# An antibody Fv against a plasmid pRiA4b Orf3-like protein

The target was a plasmid pRiA4b Orf3-like domain-containing protein from Alphaproteobacteria. Its binding site combined loops rich in acidic residues with helical segments bearing aromatic, aliphatic and polar side chains.

Target sequence: MTADALVILRIELLHTEPLVWRRVAVRGTTSLAALHKIIQAAMGWLDYHLWEFEVEGATYGLPDPDGMDWGRTIKRASTIKLQKLLDAGVETFGYVYDMGDNWEHQIIIERVEAAQPDQPYPQFLGGERRCPPEDCGGVPGYYDFLDDIAEPDKGRGSKKKKEALDWYGGPYDPDDIDEEQIRITLKRIANASRMKKAVNP

The binder was an antibody Fv, made of the variable domains of a heavy chain (HC) and a light chain (LC).

Starting design: VH: QVQLVQSGAEVKKPGASVKVSCKAFGYTFTRYVLHWVRQAPGQGLEWVGWINPKEGNTNYAQKFQGRVTMTRDTSISTAYMELSRLRSDDTAVYYCARHNRHQAAFDIWGQGTMVTVSS VL: DIQMTQSPSSVSASVGDRVTIACRASESISKNLNWYQQRPGKAPQLLIYAADSLQSGVPSRFSGSGSGTDFTLTINSLQPEDFATYYCQQIELGYATFGGGTKLEIK

Predicted complex (target, then binder):
Amino acid sequence: MTADALVILRIELLHTEPLVWRRVAVRGTTSLAALHKIIQAAMGWLDYHLWEFEVEGATYGLPDPDGMDWGRTIKRASTIKLQKLLDAGVETFGYVYDMGDNWEHQIIIERVEAAQPDQPYPQFLGGERRCPPEDCGGVPGYYDFLDDIAEPDKGRGSKKKKEALDWYGGPYDPDDIDEEQIRITLKRIANASRMKKAVNP
Amino acid sequence: QVQLVQSGAEVKKPGASVKVSCKAFGYTFTRYVLHWVRQAPGQGLEWVGWINPKEGNTNYAQKFQGRVTMTRDTSISTAYMELSRLRSDDTAVYYCARHNRHQAAFDIWGQGTMVTVSS
Amino acid sequence: DIQMTQSPSSVSASVGDRVTIACRASESISKNLNWYQQRPGKAPQLLIYAADSLQSGVPSRFSGSGSGTDFTLTINSLQPEDFATYYCQQIELGYATFGGGTKLEIK
């Protein structure tokens, strides 16, 4: 594919039921570092954890300047663009956020189109299910959290519910992805990209 | 009760380093990101960066890249901010603050640590 | 980067007055806007989050409003303890930005 490709990505959070997923439209010129920020915005994640992409056996992320990678080769995510994955025929690749909680995602390249002139990218195309709370303890902790907040407000289990909601800092609705916020954050990412292009064509 | 308690005031000469501590009480230290914010005398609040105590990873405002290092010791529920190559305009009160993920706000603040940089 | 602009930089008022403080974001932030109160010599304290939600323990004379780029903090019937500096703030993807502050002084 040439420059100006529009890539439709489906982003699935593995091991979730019901499935937590998002769909976005991004330019083929999007680096994997930029894609990380787009995934964070689309999921409603807070970008407080380490992350990596895995593409055909290669790992892309932020190499530790102090050599704490322990013999692993981590390529810099800013040096590779989606177009290179397209040119190589890549159809799916991996993304992990939070190495301790191990939020594994599968990213599916659903289709490639010509980018429309004067349209801002990235754009949000849809999704379902609220992402698990930051630092809840991975998939097992997420299900424990959901069980806790499903308890009645009084009686058995109400203490666990109160503790979970106090920890979270407020109510949690597993069906509300906060789409308005996703769109606003993605628009800000699109605006920042456009401004860099105007200054550095 | 939930609180953040910081180390005492520091007086330093230009070119030195300072390390401020922030100890958490009454909550699970590793479950909340801590931010650092400074305030020069008579001035507003300026964000310095954050540390996630769970992984030890950090993010710093560009102004402080290369001069600030944030660390933590989870065994004593304590975060640290070290600022190197101090200048007179680093004179400020330095606060740590806990980030509440639902509110997207800093719900608990330390009392502040005055750092004075003078010759 | 989002810039947060507060106005006015200071305001003088009397006990019992109603005061309105403005905060403007350089781009839309929806309702992701917080207000902090800082009394002289003290750390800031969270007052309002999500533009209009009162933090637990904050008196009902405080209220926030706005969405998008324009936000206000209103204090009805000022009390002596309300004379402080007020800061707006947003945070997104781990990056926090504060407004310049509004000092509320006794007339």
């Amino acid at each position: 594919m040439t420059a100006d490709a529009l890539v439709i990505l489906r982003i699935e959070l593995l091991h979730t039921e019901p499935l937590v997923w998002r769909r976005v439209a991004v330019r083929g010129t999007t680096s994997l570092a930029a894609l990380h920020k787009i995934i964070q915005a689309a999921m409603g994640w807070l970008d407080y954890h380490l992350w990596e992409f895995e593409v055909e056996g290669a790992t892309y992320g932020l190499p530790d300047p102090d050599g704490m990678d322990w013999g692993r080769t981590i390529k810099r995510a800013s040096t590779i663009k989606l177009q290179k994955l397209l040119d190589a025929g890549v159809e799916t690749f991996g993304y992990v956020y939070d190495m301790g909680d191990n939020w594994e995602h599968q990213i599916i390249i659903e289709r490639v189109e010509a980018a429309q002139p004067d349209q801002p990218y990235p754009q949000f195309l849809g999704g379902e299910r609220r992402c698990p709370p930051e630092d809840c303890g991975g998939v097992p902790g997420y299900y424990d959290f959901l069980d806790d907040i499903a308890e009645p407000d009084k009686g058995r289990g109400s203490k666990k519910k109160k503790e979970a909601l106090d920890w979270y800092g407020g109510p949690y609705d597993p069906d509300d992805i906060d789409e308005e916020q996703i769109r606003i954050t993605l628009k800000r990412i699109a605006n920042a990209s456009r401004m860099k292009k105007a200054v550095n064509p | 009760q939930v609180q953040l308690v910081q180390s005492g005031a520091e007086v330093k000469k230009p070119g030195a380093s300072v390390k401020v501590s922030c100890k958490a009480f009454g909550y699970t230290f590793t479950r909340y990101v801590l931010h650092w914010v400074r305030q020069a005398p008579g001035q507003g609040l300026e964000w310095v960066g954050w540390i996630n105590p769970k992984e030890g990873n950090t993010n710093y405002a560009q102004k402080f890249q290369g001069r600030v290092t944030m660390t933590r010791d989870t065994s004593i529920s304590t975060a640290y901010m070290e600022l190197s190559r101090l200048r007179s305009d680093d004179t400020a009160v330095y606060y740590c603050a806990r980030h509440n993920r639902h509110q997207a706000a800093f719900d608990i603040w330390g009392q502040g640590t005055m750092v004075t940089v003078s010759s | 980067d989002i810039q947060m602009t507060q106005s006015p930089s200071s305001v003088s008022a009397s006990v019992g007055d109603r005061v309105t403080i403005a905060c403007r974001a350089s781009e839309s932030i929806s309702k992701n806007l917080n207000w902090y109160q800082q009394r002289p010599g003290k750390a800031p304290q969270l007052l309002i989050y999500a533009a209009d939600s009162l933090q637990s323990g904050v008196p009902s004379r405080f209220s926030g409003s706005g969405s998008g780029t324009d936000f206000t903090l209103t204090i009805n019937s000022l009390q002596p303890e309300d004379f402080a500096t007020y800061y707006c703030q947003q945070i997104e993807l781990g990056y926090a930005t504060f407004g310049g502050g509004t000092k509320l002084e006794i007339k």

Residues are numbered sequentially along each chain, without an antibody numbering scheme, and binder residues are marked HC or LC. Every structure and effect described here was computed, and none came from a binding measurement.

In the starting model, the HC faced target Tyr48 and its neighbours, several target aspartates, and the stretch around target Trp167. The LC faced target Leu46 and the helix carrying target Thr185 and Arg188. Each design was built from and compared with the working design, meaning the best one up to that point.

## HC Lys54His

Replacing HC Lys54 with histidine left predicted affinity about the same. The lysine, in CDR-H2, had formed salt bridges with target Asp98, Asp101 and Asp135, whereas the histidine only grazed target Gly100. Elsewhere, HC His102 gained a hydrogen bond to the backbone of target Gly169 and lost contact with target Pro171.

The salt bridges may have contributed little on balance, since charged groups give up favorable interactions with water when they pair. The starting sequence remained the working design.

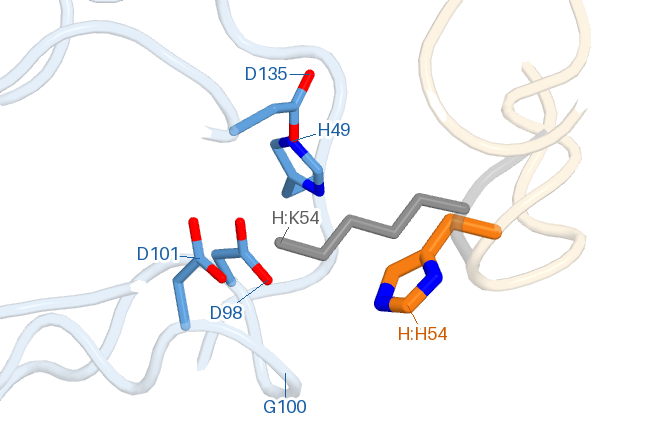
HC Lys54His, with the old side chain in gray, the new one in orange, and target residues including Asp98, Gly100, Asp101 and Asp135 in blue. Dashes in these pictures mark polar contacts in a single prediction; the discussion ignores those that don't recur across predictions.

## HC Tyr32Ala

The HC Tyr32Ala design came out level with the working design in the prediction. In CDR-H1, the tyrosine had rested against target Trp167 and hydrogen-bonded to its backbone, while alanine made no lasting contact with the target. HC Arg31 also lay against that tryptophan, which may have made the tyrosine dispensable. The change was not kept.

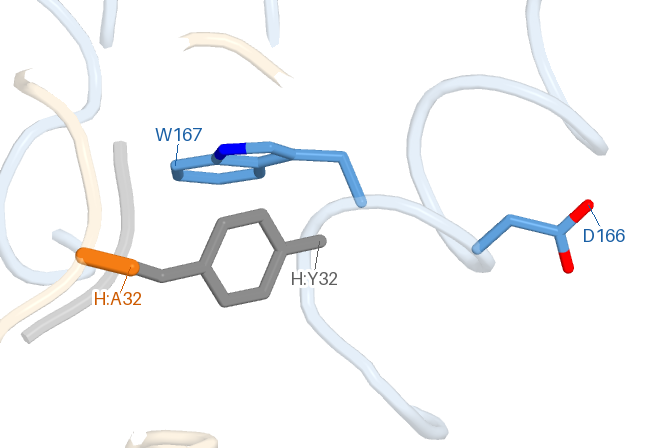
HC Tyr32Ala beside target Asp166 and Trp167.

## HC His35Met and HC Trp50Asn

Predicted affinity fell sharply when HC His35Met and HC Trp50Asn were made together. Both original rings had lain against target Tyr48, and the histidine had also hydrogen-bonded to it. The altered Fv could not be placed reliably on the target, so its new contacts were unknown.

Exchanging two rings for a flexible thioether and a small amide probably dismantled the pocket around the target tyrosine, although this design could not apportion the loss between the changes. Both were discarded.

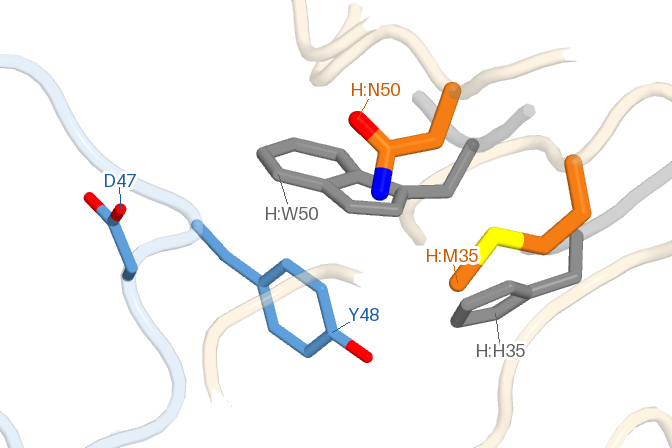
HC His35Met and HC Trp50Asn with target Asp47 and Tyr48.

## LC Gly94Ile

With LC Gly94Ile, in CDR-L3, the design came out behind in the prediction. Glycine had made a main-chain hydrogen bond with the backbone of target Leu46. Isoleucine lost that bond and leaned on target Asp47 instead. HC Arg101 gained contact with target Leu46, but packing was lost between HC His35 and target Tyr48, HC His102 and target Pro171, and LC Glu92 and target Thr185.

A bulky, β-branched residue plausibly prevented the close approach of the two backbones and shifted the wider interface. Glycine was retained.

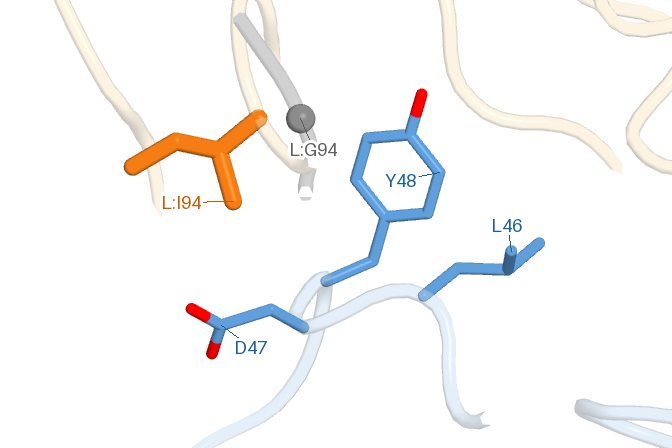
LC Gly94Ile next to target Leu46, Asp47 and Tyr48.

## LC Leu93Thr

Changing LC Leu93 to threonine made predicted affinity fall. The leucine had reached from CDR-L3 to target Gln40, Asp47 and Thr185, whereas threonine lay only against target Leu46. The backbone bond from LC Gly94 to target Leu46 also disappeared, as did the packing of LC Glu92 against target Thr185.

The shorter, more polar side chain seemed unable to span this part of the site or to hold its neighbours in place. Leucine stayed.

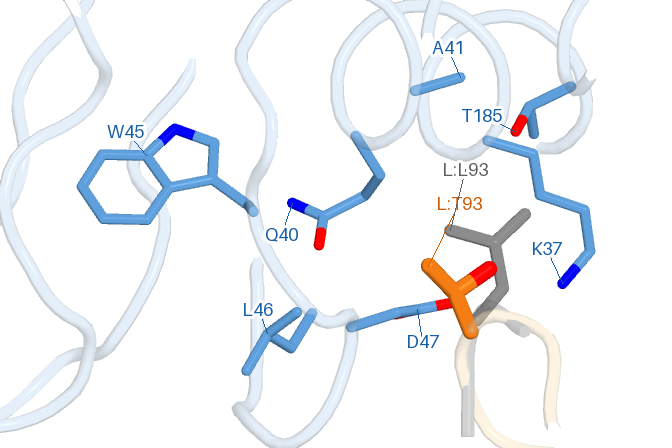
LC Leu93Thr among target residues including Gln40, Leu46, Asp47 and Thr185.

## HC Val33Gln

The HC Val33Gln design came out far behind in the prediction and was set aside. At this CDR-H1 position, both valine and glutamine lay against target Tyr48, and the only contact lost was between HC His102 and target Pro171.

The contacts did not explain so large a decline. One possibility is that a longer, polar side chain was costly to bury where a compact, nonpolar one had fitted.

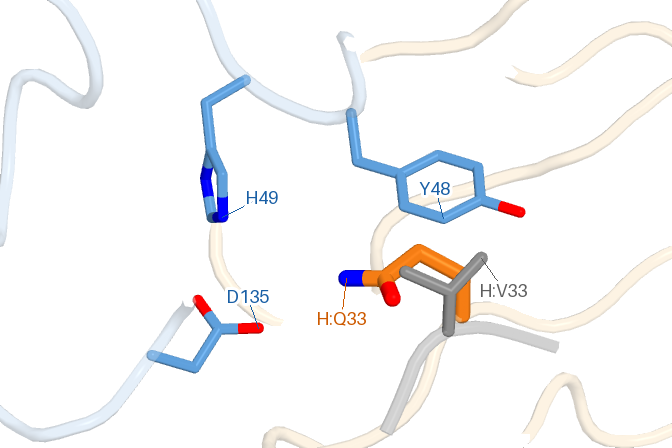
HC Val33Gln with target Tyr48, His49 and Asp135.

## HC Arg101His

Predicted affinity rose with HC Arg101His, in CDR-H3. Arginine had lain against target Glu134, hydrogen-bonded to its backbone and formed a salt bridge with target Asp135. Histidine made close contact with target Leu46, Glu134 and Asp135, and hydrogen-bonded to the aspartate.

A full positive charge thus appeared unnecessary, even beside two acidic residues. The compact ring may have fitted the surface with less loss of flexibility than the long arginine. This became the working design.

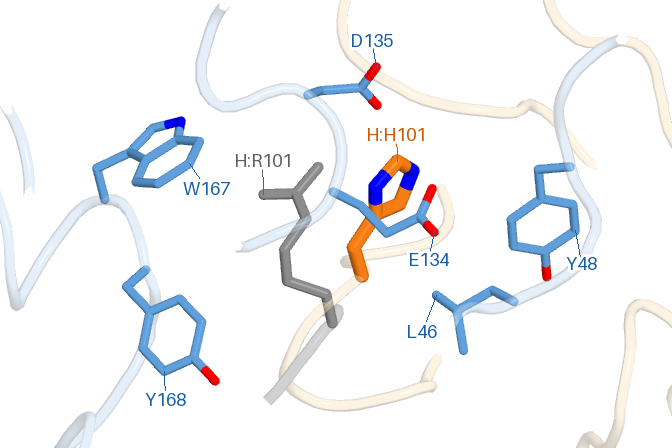
HC Arg101His near target residues including Leu46, Glu134 and Asp135.

## HC Glu55Tyr

Introducing HC Glu55Tyr caused a steep fall in predicted affinity. The CDR-H2 glutamate had fitted against target His49 and Leu50, with hydrogen bonds to that histidine and to the backbones of target Leu50 and Met99. Tyrosine instead bonded to target Asp98 and to the backbone of target Gly100, on which it also rested. HC Lys54 lost its salt bridge to target Asp135, and HC His101 lost contact with target Leu46.

Although the glutamate sat near the like charge of target Asp98, its hydrogen bonds apparently outweighed any repulsion, and a large phenol could not reproduce them. Glutamate was kept.

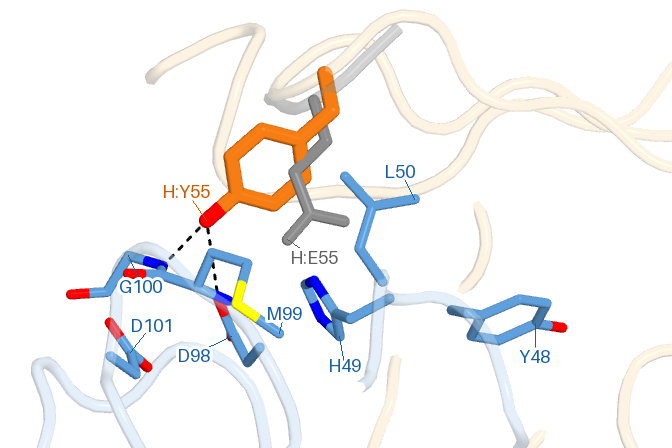
HC Glu55Tyr with target residues including His49, Leu50, Asp98, Met99 and Gly100.

## HC Trp50Pro

HC Trp50Pro put the design far behind in the prediction. Proline still touched target Tyr48, as the CDR-H2 tryptophan had, so the identity of the partner did not account for the result. Proline offers much less surface than an indole ring, and it may also have strained the local backbone. The change was dropped.

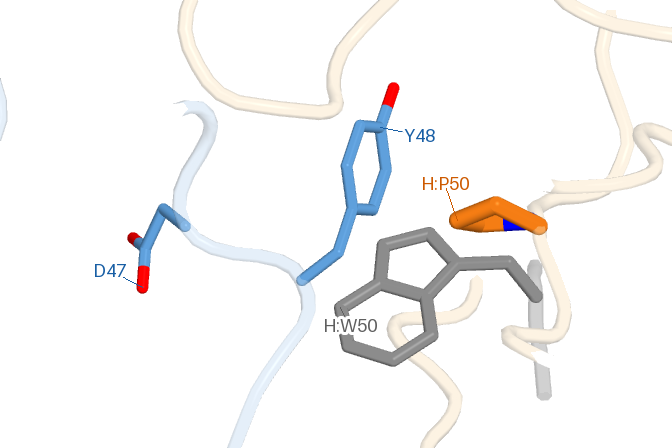
HC Trp50Pro beside target Asp47 and Tyr48.

## HC Trp50Val

For HC Trp50Val, predicted affinity also fell by a wide margin. The tryptophan that had flanked target Tyr48 was gone, and the model gave no dependable arrangement of the complex.

Valine is hydrophobic and lacks the backbone restrictions of proline. Together, the two single changes suggested that the position needed a broad aromatic surface, a reading consistent with the earlier paired design containing asparagine. Tryptophan remained.

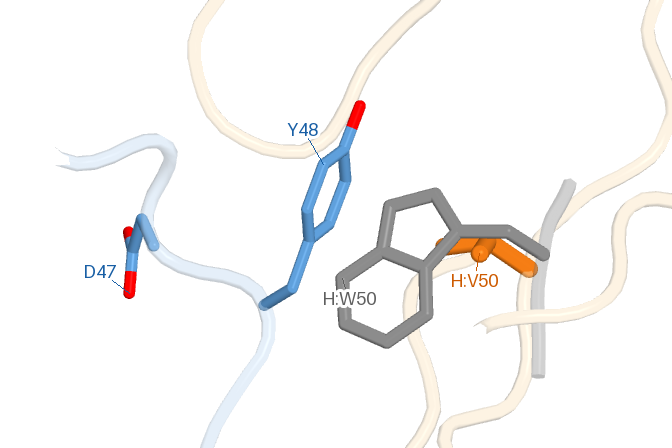
HC Trp50Val with target Asp47 and Tyr48.

## HC His102Gly

The design carrying HC His102Gly came out ahead in the prediction. In the working design, this CDR-H3 histidine had hydrogen-bonded to target Tyr168 and lain along target Tyr168, Gly169 and Gly170. Glycine replaced those contacts with a hydrogen bond between its own backbone and that of target Tyr168. LC Ser30 gained contact with target Glu180, while HC His101 lost contact with target Leu46.

Removing the side chain probably let the loop approach more closely or adopt a shape suited to backbone pairing. The change joined HC Arg101His in the working design.

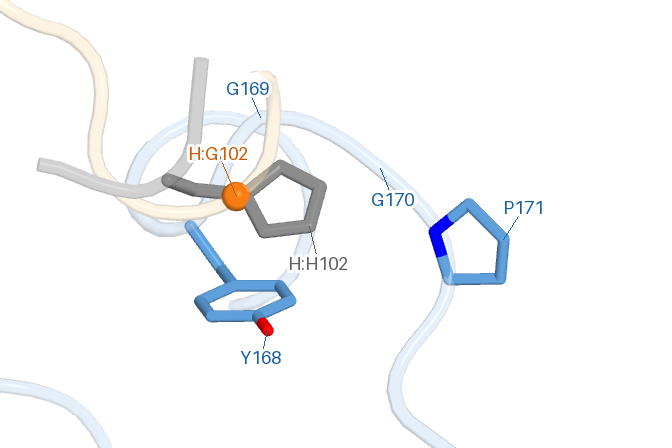
HC His102Gly along target Tyr168, Gly169, Gly170 and Pro171.

## LC Ser30Gly and LC Tyr95Ile

When LC Ser30Gly was combined with LC Tyr95Ile, predicted affinity rose. The CDR-L1 serine had touched and hydrogen-bonded to target Glu180, whereas glycine only brushed target Gln181 and Ile184. At LC position 95, in CDR-L3, neither tyrosine nor isoleucine held a persistent contact with the target.

These contacts offered no clear reason for the gain. An effect on loop shape was possible, but neither change was tested alone, so neither could be credited. Both were carried forward.

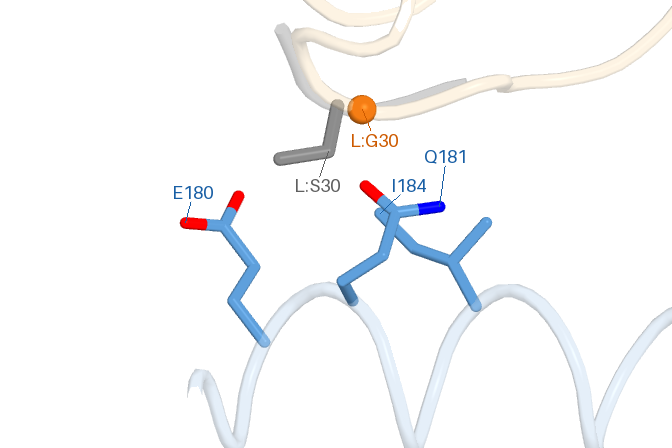
LC Ser30Gly near target Glu180, Gln181 and Ile184.

## HC Gln103Leu

Predicted affinity held roughly steady with HC Gln103Leu. The CDR-H3 glutamine had rested on target Gly169 and hydrogen-bonded to its backbone. Leucine preserved the contact without the bond, suggesting that the bond was worth little or that nonpolar contact made up for it. The working design kept glutamine.

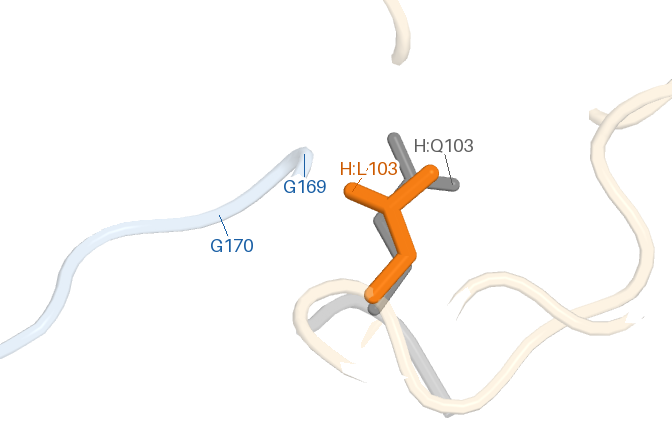
HC Gln103Leu beside target Gly169 and Gly170.

## HC His101Ile

The HC His101Ile design came out neither clearly ahead nor behind in the prediction. By this stage the histidine lay against target Glu134 and Tyr168, without its earlier hydrogen bond to target Asp135. Isoleucine kept both contacts and added one with target Tyr48.

That a nonpolar residue served about equally suggested that fit mattered more here than polarity. Histidine was retained.

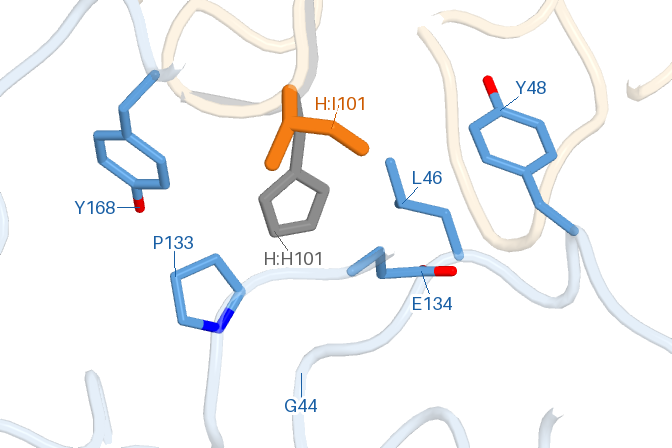
HC His101Ile among target residues including Tyr48, Glu134 and Tyr168.

## The resulting design

The best design overall carried HC Arg101His, HC His102Gly, LC Ser30Gly and LC Tyr95Ile. It came out far ahead of the starting design in the prediction, and its interface was modelled with confidence.

Final sequence: VH: QVQLVQSGAEVKKPGASVKVSCKAFGYTFTRYVLHWVRQAPGQGLEWVGWINPKEGNTNYAQKFQGRVTMTRDTSISTAYMELSRLRSDDTAVYYCARHNHGQAAFDIWGQGTMVTVSS VL: DIQMTQSPSSVSASVGDRVTIACRASESIGKNLNWYQQRPGKAPQLLIYAADSLQSGVPSRFSGSGSGTDFTLTINSLQPEDFATYYCQQIELGIATFGGGTKLEIK

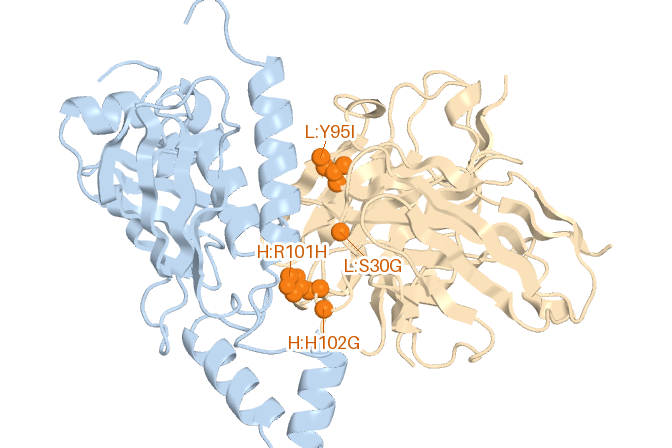
The whole final complex, with the target in pale blue, the binder in pale orange and the side chains that differ from the start as orange spheres.

## What the predictions favored against this target

The modelled interface centred on target Tyr48, enclosed by HC Val33, His35, Trp50 and His99, with both histidines hydrogen-bonding to it. The predictions favored a compact nonpolar residue at HC position 33 and a large aromatic one at HC position 50. Alongside, they favored glutamate at HC position 55, bonded to target His49 and the nearby backbone. The largest losses came from altering this region, so smaller substitutes for the tryptophan, a longer polar one for the valine and a bulky aromatic one for the glutamate were the changes to avoid.

On the LC, the predictions favored leucine at position 93, reaching target Gln40 and Thr185, and glycine at position 94, paired with the backbone of target Leu46. Shortening the first or enlarging the second lowered predicted affinity. LC Glu27 and Glu92 formed salt bridges with target Arg188 in both the starting and final models, although their importance was not tested.

In CDR-H3, the predictions favored a medium-sized residue at HC position 101, either histidine or isoleucine, and glycine at HC position 102. LC Gly30 and Ile95 were supported only as a pair. HC positions 32, 54 and 103 each tolerated a change that removed polar contacts, so a salt bridge or hydrogen bond in the model was not, by itself, evidence that a residue was needed.